# Editing a minibinder against a SAM-dependent methyltransferase

Our target was a SAM-dependent methyltransferase: MEICGSAYERQKVRNENDFYPTPHSIVKLLANYSEWESLYVWEPCAGDFRLVEALQTRDYKVIATDLDQGQDFFDFKEAPCPHLMTNPPFKMIRPFIDHAFAIGVERMVLVCPKRLWACKKGWEQFHRHRPARFINLNWREDYLGKGGSPDRALAISIWESPNASRCQYEVWSKPYE

We started from this minibinder: SERRRRIERILRRLPRLFRAVEAGEISFLSEAFLEKIRRMAVRAYESGDSRKLEVIARHAQTDLDFNREQLARRAQ

The predicted pose of the binder on its target:
Amino acid sequence: MEICGSAYERQKVRNENDFYPTPHSIVKLLANYSEWESLYVWEPCAGDFRLVEALQTRDYKVIATDLDQGQDFFDFKEAPCPHLMTNPPFKMIRPFIDHAFAIGVERMVLVCPKRLWACKKGWEQFHRHRPARFINLNWREDYLGKGGSPDRALAISIWESPNASRCQYEVWSKPYE
Amino acid sequence: SERRRRIERILRRLPRLFRAVEAGEISFLSEAFLEKIRRMAVRAYESGDSRKLEVIARHAQTDLDFNREQLARRAQ
């Protein structure tokens, strides 16, 4: 359901601590990641269960938690399972990545900003937690429905271990209908 | 019918999850999160959203299955 106007913008801003809902195009991309079908996967930013529903369609076993319901991701001392897939809060994405691996995540798929690695902190983190794949998405998402240029330029980072020896750079186009 | 069957599945599974959380058996869940899930189920029922009810029911079953598997692994 599209949200327009200032009242709905305030509700979306209030959800900023729960993060913006994952766009359906991105949900589709994440659900089509089939390497983990039949495994448990942790979605720690479950929100309205949009990604949970899509993953269940693909026969994933989803363990869902939610930041604002007494299950703050950063309060976990041990990951429920070693596989994590989510659209995390970009404001906290660097400590999110470090914490995930510190508590036992081994394989992870994250929606992330395109420029995640393109700064000093990004370079440092890339060396201690190099993803196996970094996928640049050639479109932008219009989270706020303002029209015109999309608001968000997104990428996908994929880890098959806490620190890969090499990172493959890819560019994907928006899925056709 | 299917709607009633789905609701009955949810009702049977949620009390088991609450009891497991209260007993400390499922450390990755909180009572607050389970209350969110319960409210989502009530809203879906009242609006006739049977797909959302099915998603919630499968999630609850996944949590119970996971807990059972973890307990079995610790016993080995």
């Amino acid at each position: 359901m599209e949200i327009c106007g200032s009242a709905y913008e305030r509700q979306k801003v209030r959800n900023e601590n729960d993060f913006y809902p994952t766009p359906h195009s991105i949900v589709k991309l994440l659900a089509n990641y089939s390497e983990w079908e039949s495994l448990y996967v942790w979605e720690p930013c479950a929100g309205d269960f949009r990604l949970v529903e899509a993953l269940q369609t693909r026969d994933y076993k989803v363990i869902a938690t939610d930041l604002d319901q007494g299950q703050d991701f950063f309060d976990f001392k041990e990951a429920p399972c070693p596989h994590l897939m989510t659209n995390p809060p970009f404001k906290m994405i660097r400590p999110f990545i470090d914490h995930a691996f510190a508590i036992g995540v081994e394989r992870m798929v994250l929606v992330c900003p395109k420029r995640l690695w393109a700064c000093k902190k990004g370079w440092e983190q890339f060396h201690r937690h190099r993803p196996a794949r970094f996928i640049n998405l050639n479109w932008r998402e219009d989270y706020l429905g303002k029209g015109g240029s999309p608001d968000r330029a997104l990428a996908i980072s994929i880890w098959e271990s806490p620190n890969a020896s090499r990172c493959q750079y890819e560019v994907w186009s928006k899925p056709y209908e | 019918s299917e709607r009633r069957r789905r609701i009955e599945r949810i009702l049977r599974r949620l009390p088991r999850l609450f009891r497991a959380v209260e007993a400390g058996e499922i450390s990755f869940l909180s009572e607050a999160f389970l209350e969110k899930i319960r409210r989502m189920a009530v809203r879906a029922y009242e609006s006739g959203d049977s797909r959302k009810l099915e998603v919630i029911a499968r999630h609850a079953q996944t949590d119970l299955d996971f807990n059972r598997e973890q307990l079995a692994r610790r016993a080995q």

Every structure and change in binding described here was predicted by computation, and none was measured.

## Trial 1: R to V at position 38

Grafting R to V at position 38 onto the starting design improved its predicted grip. Neither side chain, on binder helix 2, touched the target steadily. Nearby, binder A32 and F33 picked up target L67, while binder K36 moved its hydrogen bond from the backbone of target G47 to that of D66. The benefit was presumably indirect, and this became the running best.

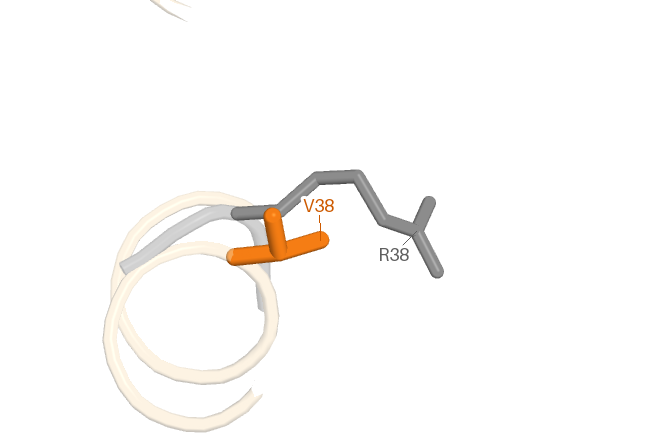
R to V at position 38, old side chain gray and new orange, with no target residue (otherwise blue) near enough to draw. Each close-up shows one of several predicted models, with close polar atoms joined by dashes; the discussion ignores those that don't recur across predictions.

## Trial 2: K to Y at position 36, I to T at position 37

With K to Y at position 36 and I to T at position 37, predicted binding stayed about level. On helix 2, Y36 traded lysine's salt bridge and hydrogen bond with target D66 for a hydrogen bond to the target's G47 backbone and contact with Q69. T37 grazed target F49, as isoleucine had. Gains may have offset losses, and neither edit was kept.

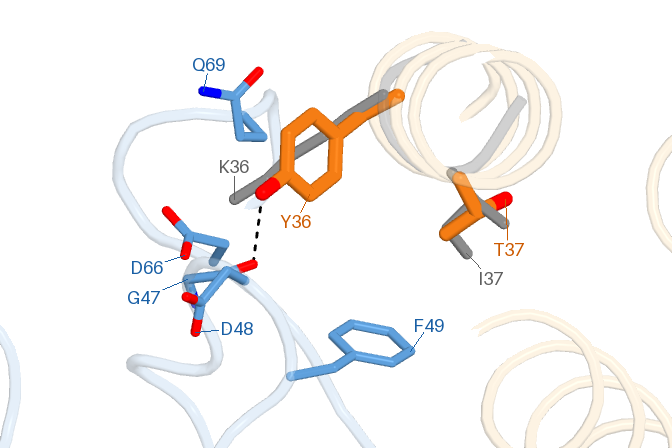
K to Y at position 36 and I to T at position 37, with target G47, F49, D66 and Q69.

## Trial 3: I to L at position 37, K to E at position 52

For I to L at position 37 with K to E at position 52, the predicted binding outlook was strongly negative. The variant could not be placed reliably. Binder I37 had brushed target F49, and K52, on helix 3, had hydrogen-bonded to the backbone of target D48. Glutamate might be repelled by that aspartate, but neither edit was tested alone.

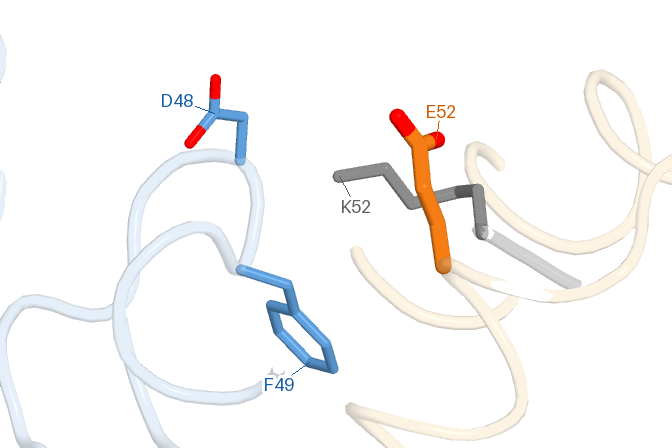
K to E at position 52, overlaid on the earlier pose, with target D48 and F49.

## Trial 4: M to F at position 40

Judged against the running best, M to F at position 40 gave a far looser predicted hold. On helix 2, methionine had rested against target D48 and F49; with phenylalanine, no dependable arrangement emerged. Perhaps a rigid ring could not fit where a flexible chain had.

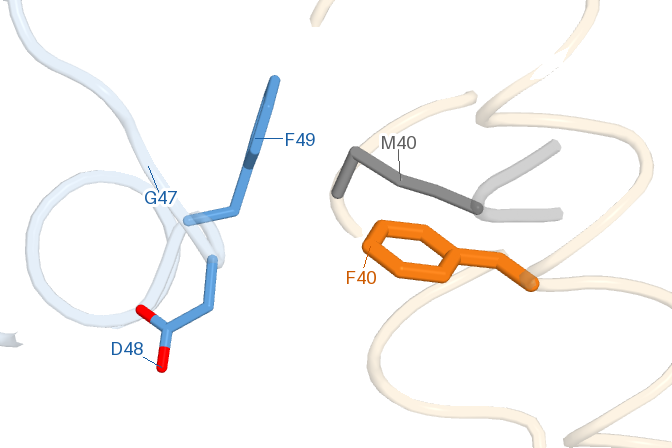
M to F at position 40, with target G47, D48 and F49.

## Trial 5: I to S at position 37

Putting I to S at position 37 into the running best greatly loosened its modelled grip. The light touch on target F49 vanished, and binder F33 lost that ring too, although binder I56 gained it. Threonine had been tolerated alongside another edit, so a branched side chain with a methyl group may have mattered here.

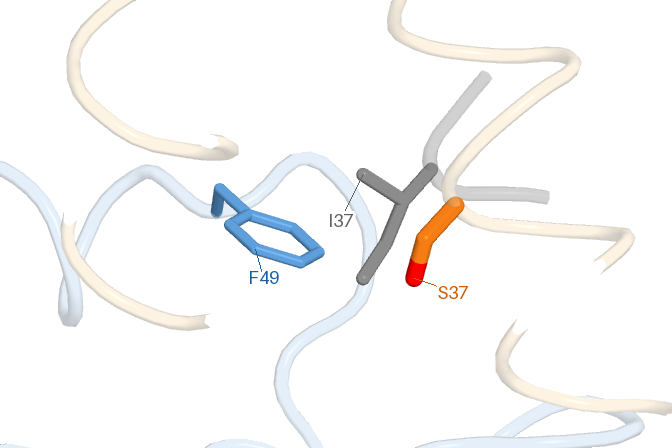
I to S at position 37, with target F49.

## Trial 6: F to M at position 33, T to F at position 62

With F to M at position 33 and T to F at position 62, predicted binding went sharply downward, and the binder's placement became uncertain. Binder F33 had lain against target F49 and the stretch from A64 to L67, and binder T62 against target Y40 and K61. Removing one ring, crowding in another, or both could have been responsible.

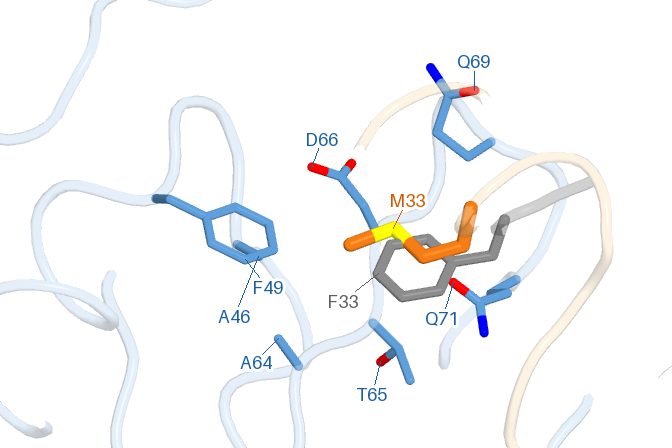
F to M at position 33, with target F49, A64, T65 and D66.

## Trial 7: L to A at position 11, P to D at position 15

For L to A at position 11 with P to D at position 15, the computed binding outlook was positive, and both edits were carried forward. These helix 1 positions had no lasting target contact before or after. Elsewhere, binder F28 reached target F76, and binder S30 and F33 engaged target Q69, while contacts with target L67 fell away. Replacing proline may have steadied the helix, but the two edits' effects could not be separated.

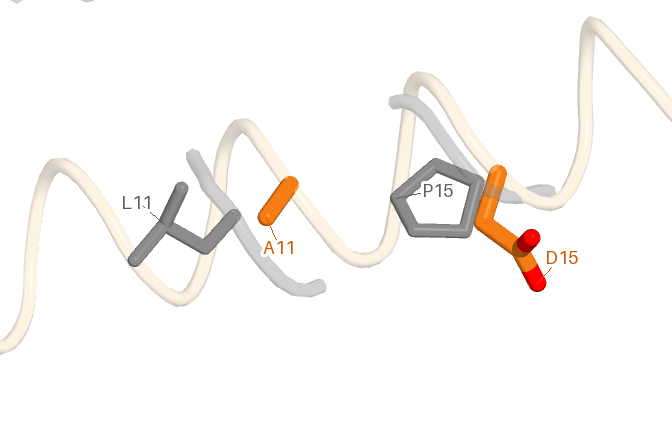
L to A at position 11 and P to D at position 15, the old binder overlaid on the new pose, with no target residue near enough to draw.

## Trial 8: A to E at position 32, R to T at position 58

Against the running best, A to E at position 32 with R to T at position 58 left the predicted hold about as firm. Binder E32 only skimmed target Q69 and G70, where alanine had sat against Q69. Binder T58 kept contact with target Q56 but lost arginine's hydrogen bond to its backbone, suggesting that bond was dispensable. Neither edit was kept.

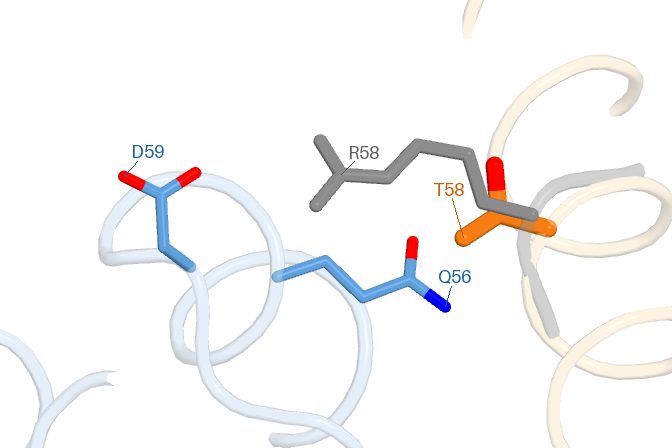
R to T at position 58, with target Q56 and D59.

## Trial 9: S to G at position 30, R to T at position 51

Grafting on S to G at position 30 and R to T at position 51 greatly weakened the predicted grip. In the binder's loop, glycine lost serine's hydrogen bond to the target's Q69 backbone. On helix 3, threonine reduced a salt bridge with target E53 to a faint touch. Either loss, or a floppier loop, might have explained it.

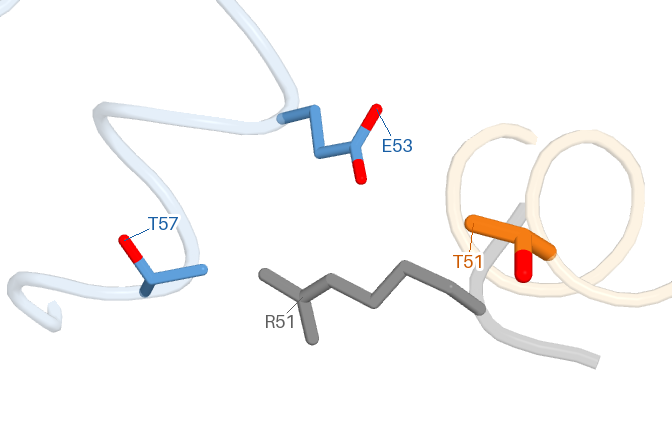
R to T at position 51, with target E53 and T57.

## Trial 10: H to A at position 59

With H to A at position 59, predicted binding moved upward, and the edit joined the running best. On helix 3, histidine had pressed against target F49 and A64, whereas alanine just brushed F49 and Q56. Binder V55 gained target F49, binder F33 regained target L67, and binder K36 recovered its hydrogen bond to the target's D66 backbone, although contacts with target F76 and Q69 were lost. The smaller side chain may have let its neighbours settle better.

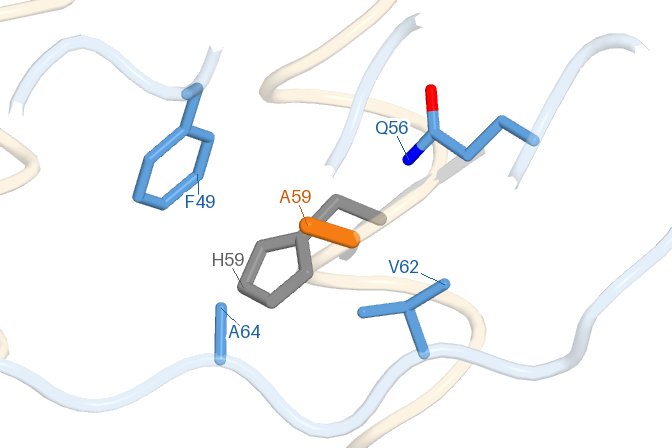
H to A at position 59, with target F49, Q56, V62 and A64.

## Trial 11: A to V at position 32

For A to V at position 32, the expected binding outlook was strongly negative. On helix 2, valine made fuller contact with target L67 than alanine had, but the binder shifted. Its F28 lost target I63 and P80, and its F33 lost L67. The extra bulk seemed to buy a local contact by displacing two aromatic side chains.

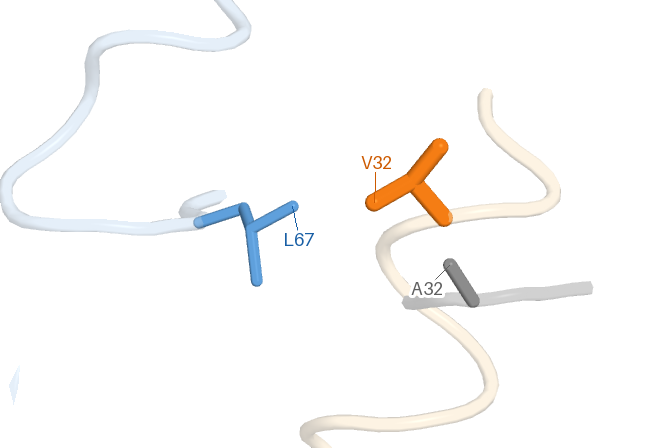
A to V at position 32, with target L67.

## Trial 12: R to M at position 51

Compared with the running best, R to M at position 51 made the modelled hold neither clearly firmer nor looser, and it was not kept. The salt bridge with target E53 gave way to a glancing contact. The charge therefore looked nonessential, and trial 9 may instead have reflected the glycine or threonine's short, branched shape.

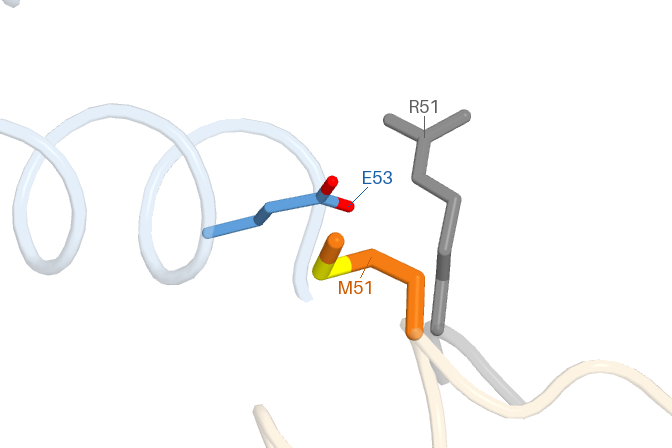
R to M at position 51, with target E53.

## Trial 13: F to E at position 33

Introducing F to E at position 33 loosened the predicted grip severely, leaving no trustworthy placement. The ring on helix 2 had covered target A64, T65, D66 and L67. Glutamate probably suffered both from losing that nonpolar surface and from bringing a negative charge near D66.

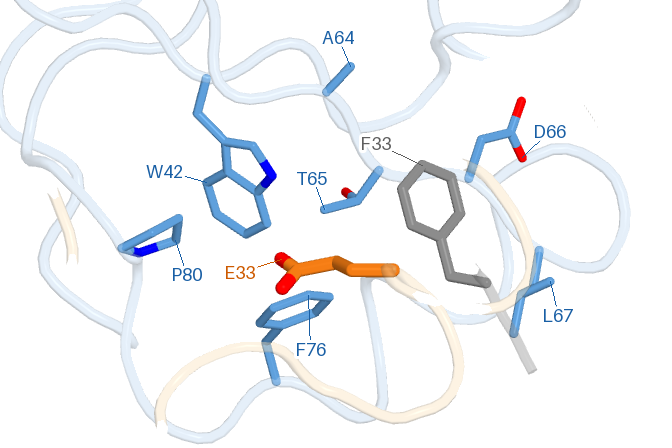
F to E at position 33, overlaid on the earlier pose, with target A64, T65, D66 and L67.

## Trial 14: M to F at position 40, I to K at position 56

With M to F at position 40 and I to K at position 56, predicted binding fell steeply, and no reliable complex emerged. Binder M40 had leaned on target F49, which binder I56 had lightly touched from helix 3. Given trial 4, phenylalanine alone could have accounted for this, so lysine's effect remained unknown.

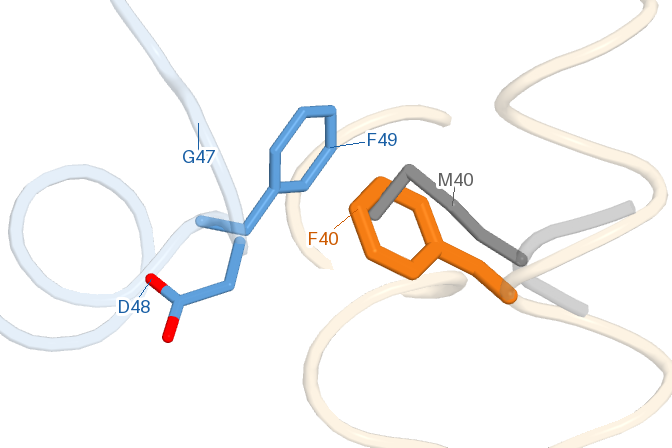
M to F at position 40, overlaid on the earlier pose, with target G47, D48 and F49.

## Trial 15: E to D at position 69

For E to D at position 69, the predicted binding outlook was roughly neutral, and the running best stood. Late in helix 3, the shorter acid kept the hydrogen bond to target Y40 but no longer lay against it, while binder F66 gained target P80. Either carboxylate apparently suited that tyrosine.

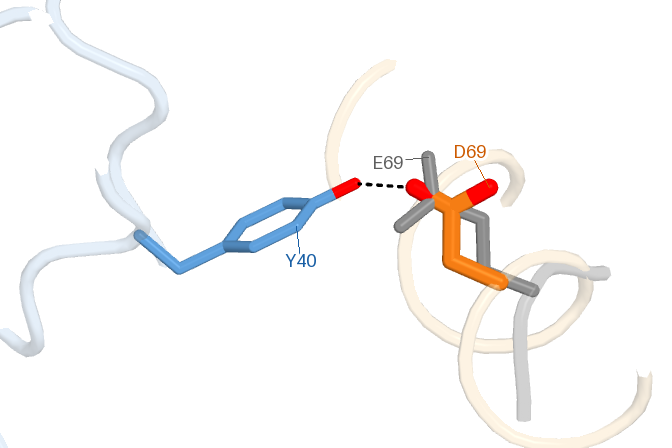
E to D at position 69, with target Y40.

## Trial 16: F to I at position 33

Judged against the running best, F to I at position 33 gave a much looser computed hold. Isoleucine left the target's A64 to L67 stretch for D72, and binder K36 abandoned target D66 for salt bridges with D68 and D72. Being hydrophobic seemed insufficient; the broad, flat ring may have kept helix 2 aligned.

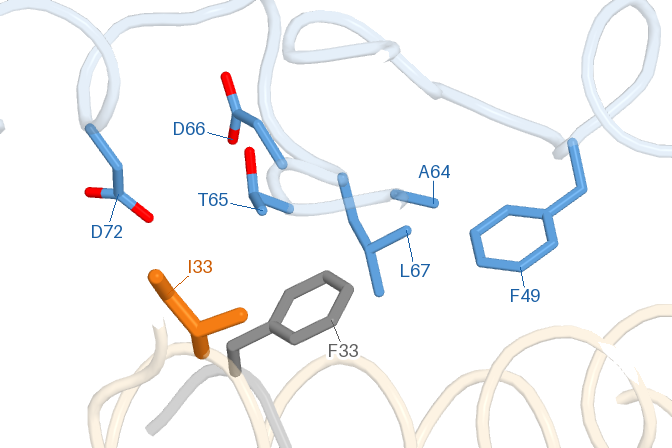
F to I at position 33, with target A64, T65, D66, L67 and D72.

## Trial 17: S to F at position 30, E to L at position 69

Adding S to F at position 30 and E to L at position 69 greatly loosened the predicted grip. Where serine had grazed target L67, the new ring met target T65, F76 and P80, while binder F28 lost target I63 and P80. Leucine could not keep the hydrogen bond to target Y40. Competition between the loop's rings, the missing bond, or both may have been the cause.

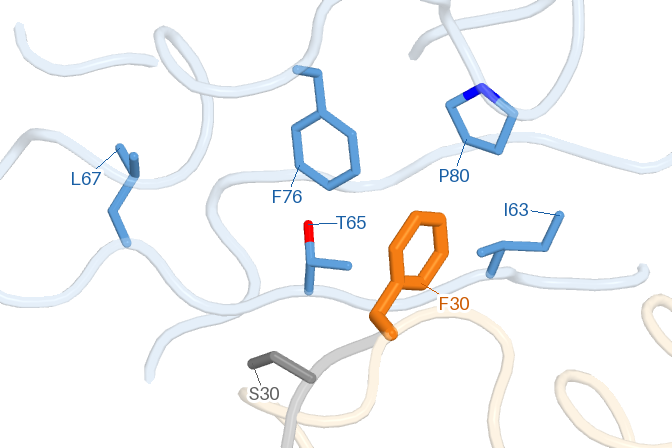
S to F at position 30, with target I63, T65, L67, F76 and P80.

## Trial 18: A to D at position 59

With A to D at position 59, predicted binding dropped sharply, and the binder's position could not be established. Alanine had sat lightly against target F49 and Q56. Aspartate probably forced a charge and extra bulk into a largely nonpolar spot, where even histidine had fared worse than alanine.

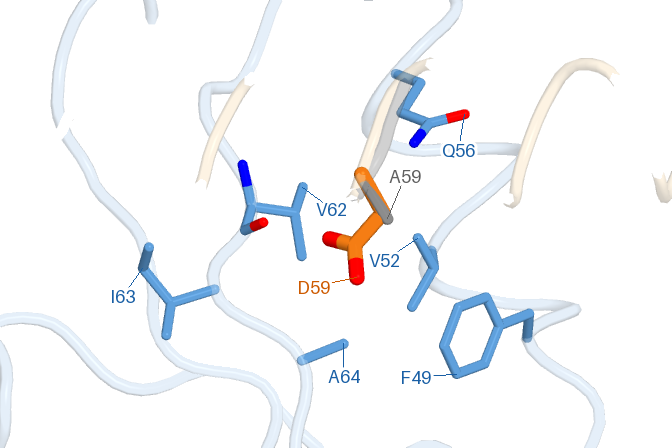
A to D at position 59, overlaid on the earlier pose, with target F49, V52, Q56 and V62.

## The overall best and what this target wanted

The overall best carried L to A at position 11, P to D at position 15, R to V at position 38 and H to A at position 59. It was predicted to bind far better than the starting design.

Its sequence was: SERRRRIERIARRLDRLFRAVEAGEISFLSEAFLEKIVRMAVRAYESGDSRKLEVIARAAQTDLDFNREQLARRAQ

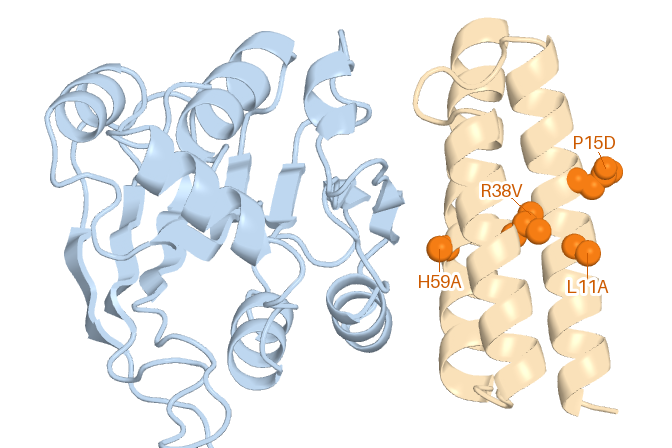
The final complex, target pale blue and binder pale orange, with side chains changed from the start as orange spheres.

The predictions favored phenylalanine at binder position 33, over target A64 to L67. Around target F49, they favored the binder's flexible M40, branched I37 and a small, uncharged residue at 59, with V55 alongside. Binder F28 and F66, never edited, covered target I63 and reached P80 and Y40 respectively, while binder T62 met target Y40 and K61.

Among polar contacts, binder K36 paired with target D66, and binder K52 with the backbone of target D48. The predictions accepted arginine or methionine at binder 51 and either acid at 69. They also rewarded edits at positions that made no steady target contact.

They disfavored acids at binder 33 or 59, isoleucine at 33, phenylalanine at 40, serine at 37 and valine at 32. Both variants that gained contacts while pulling binder F28 off target I63 and P80 were predicted to bind far worse.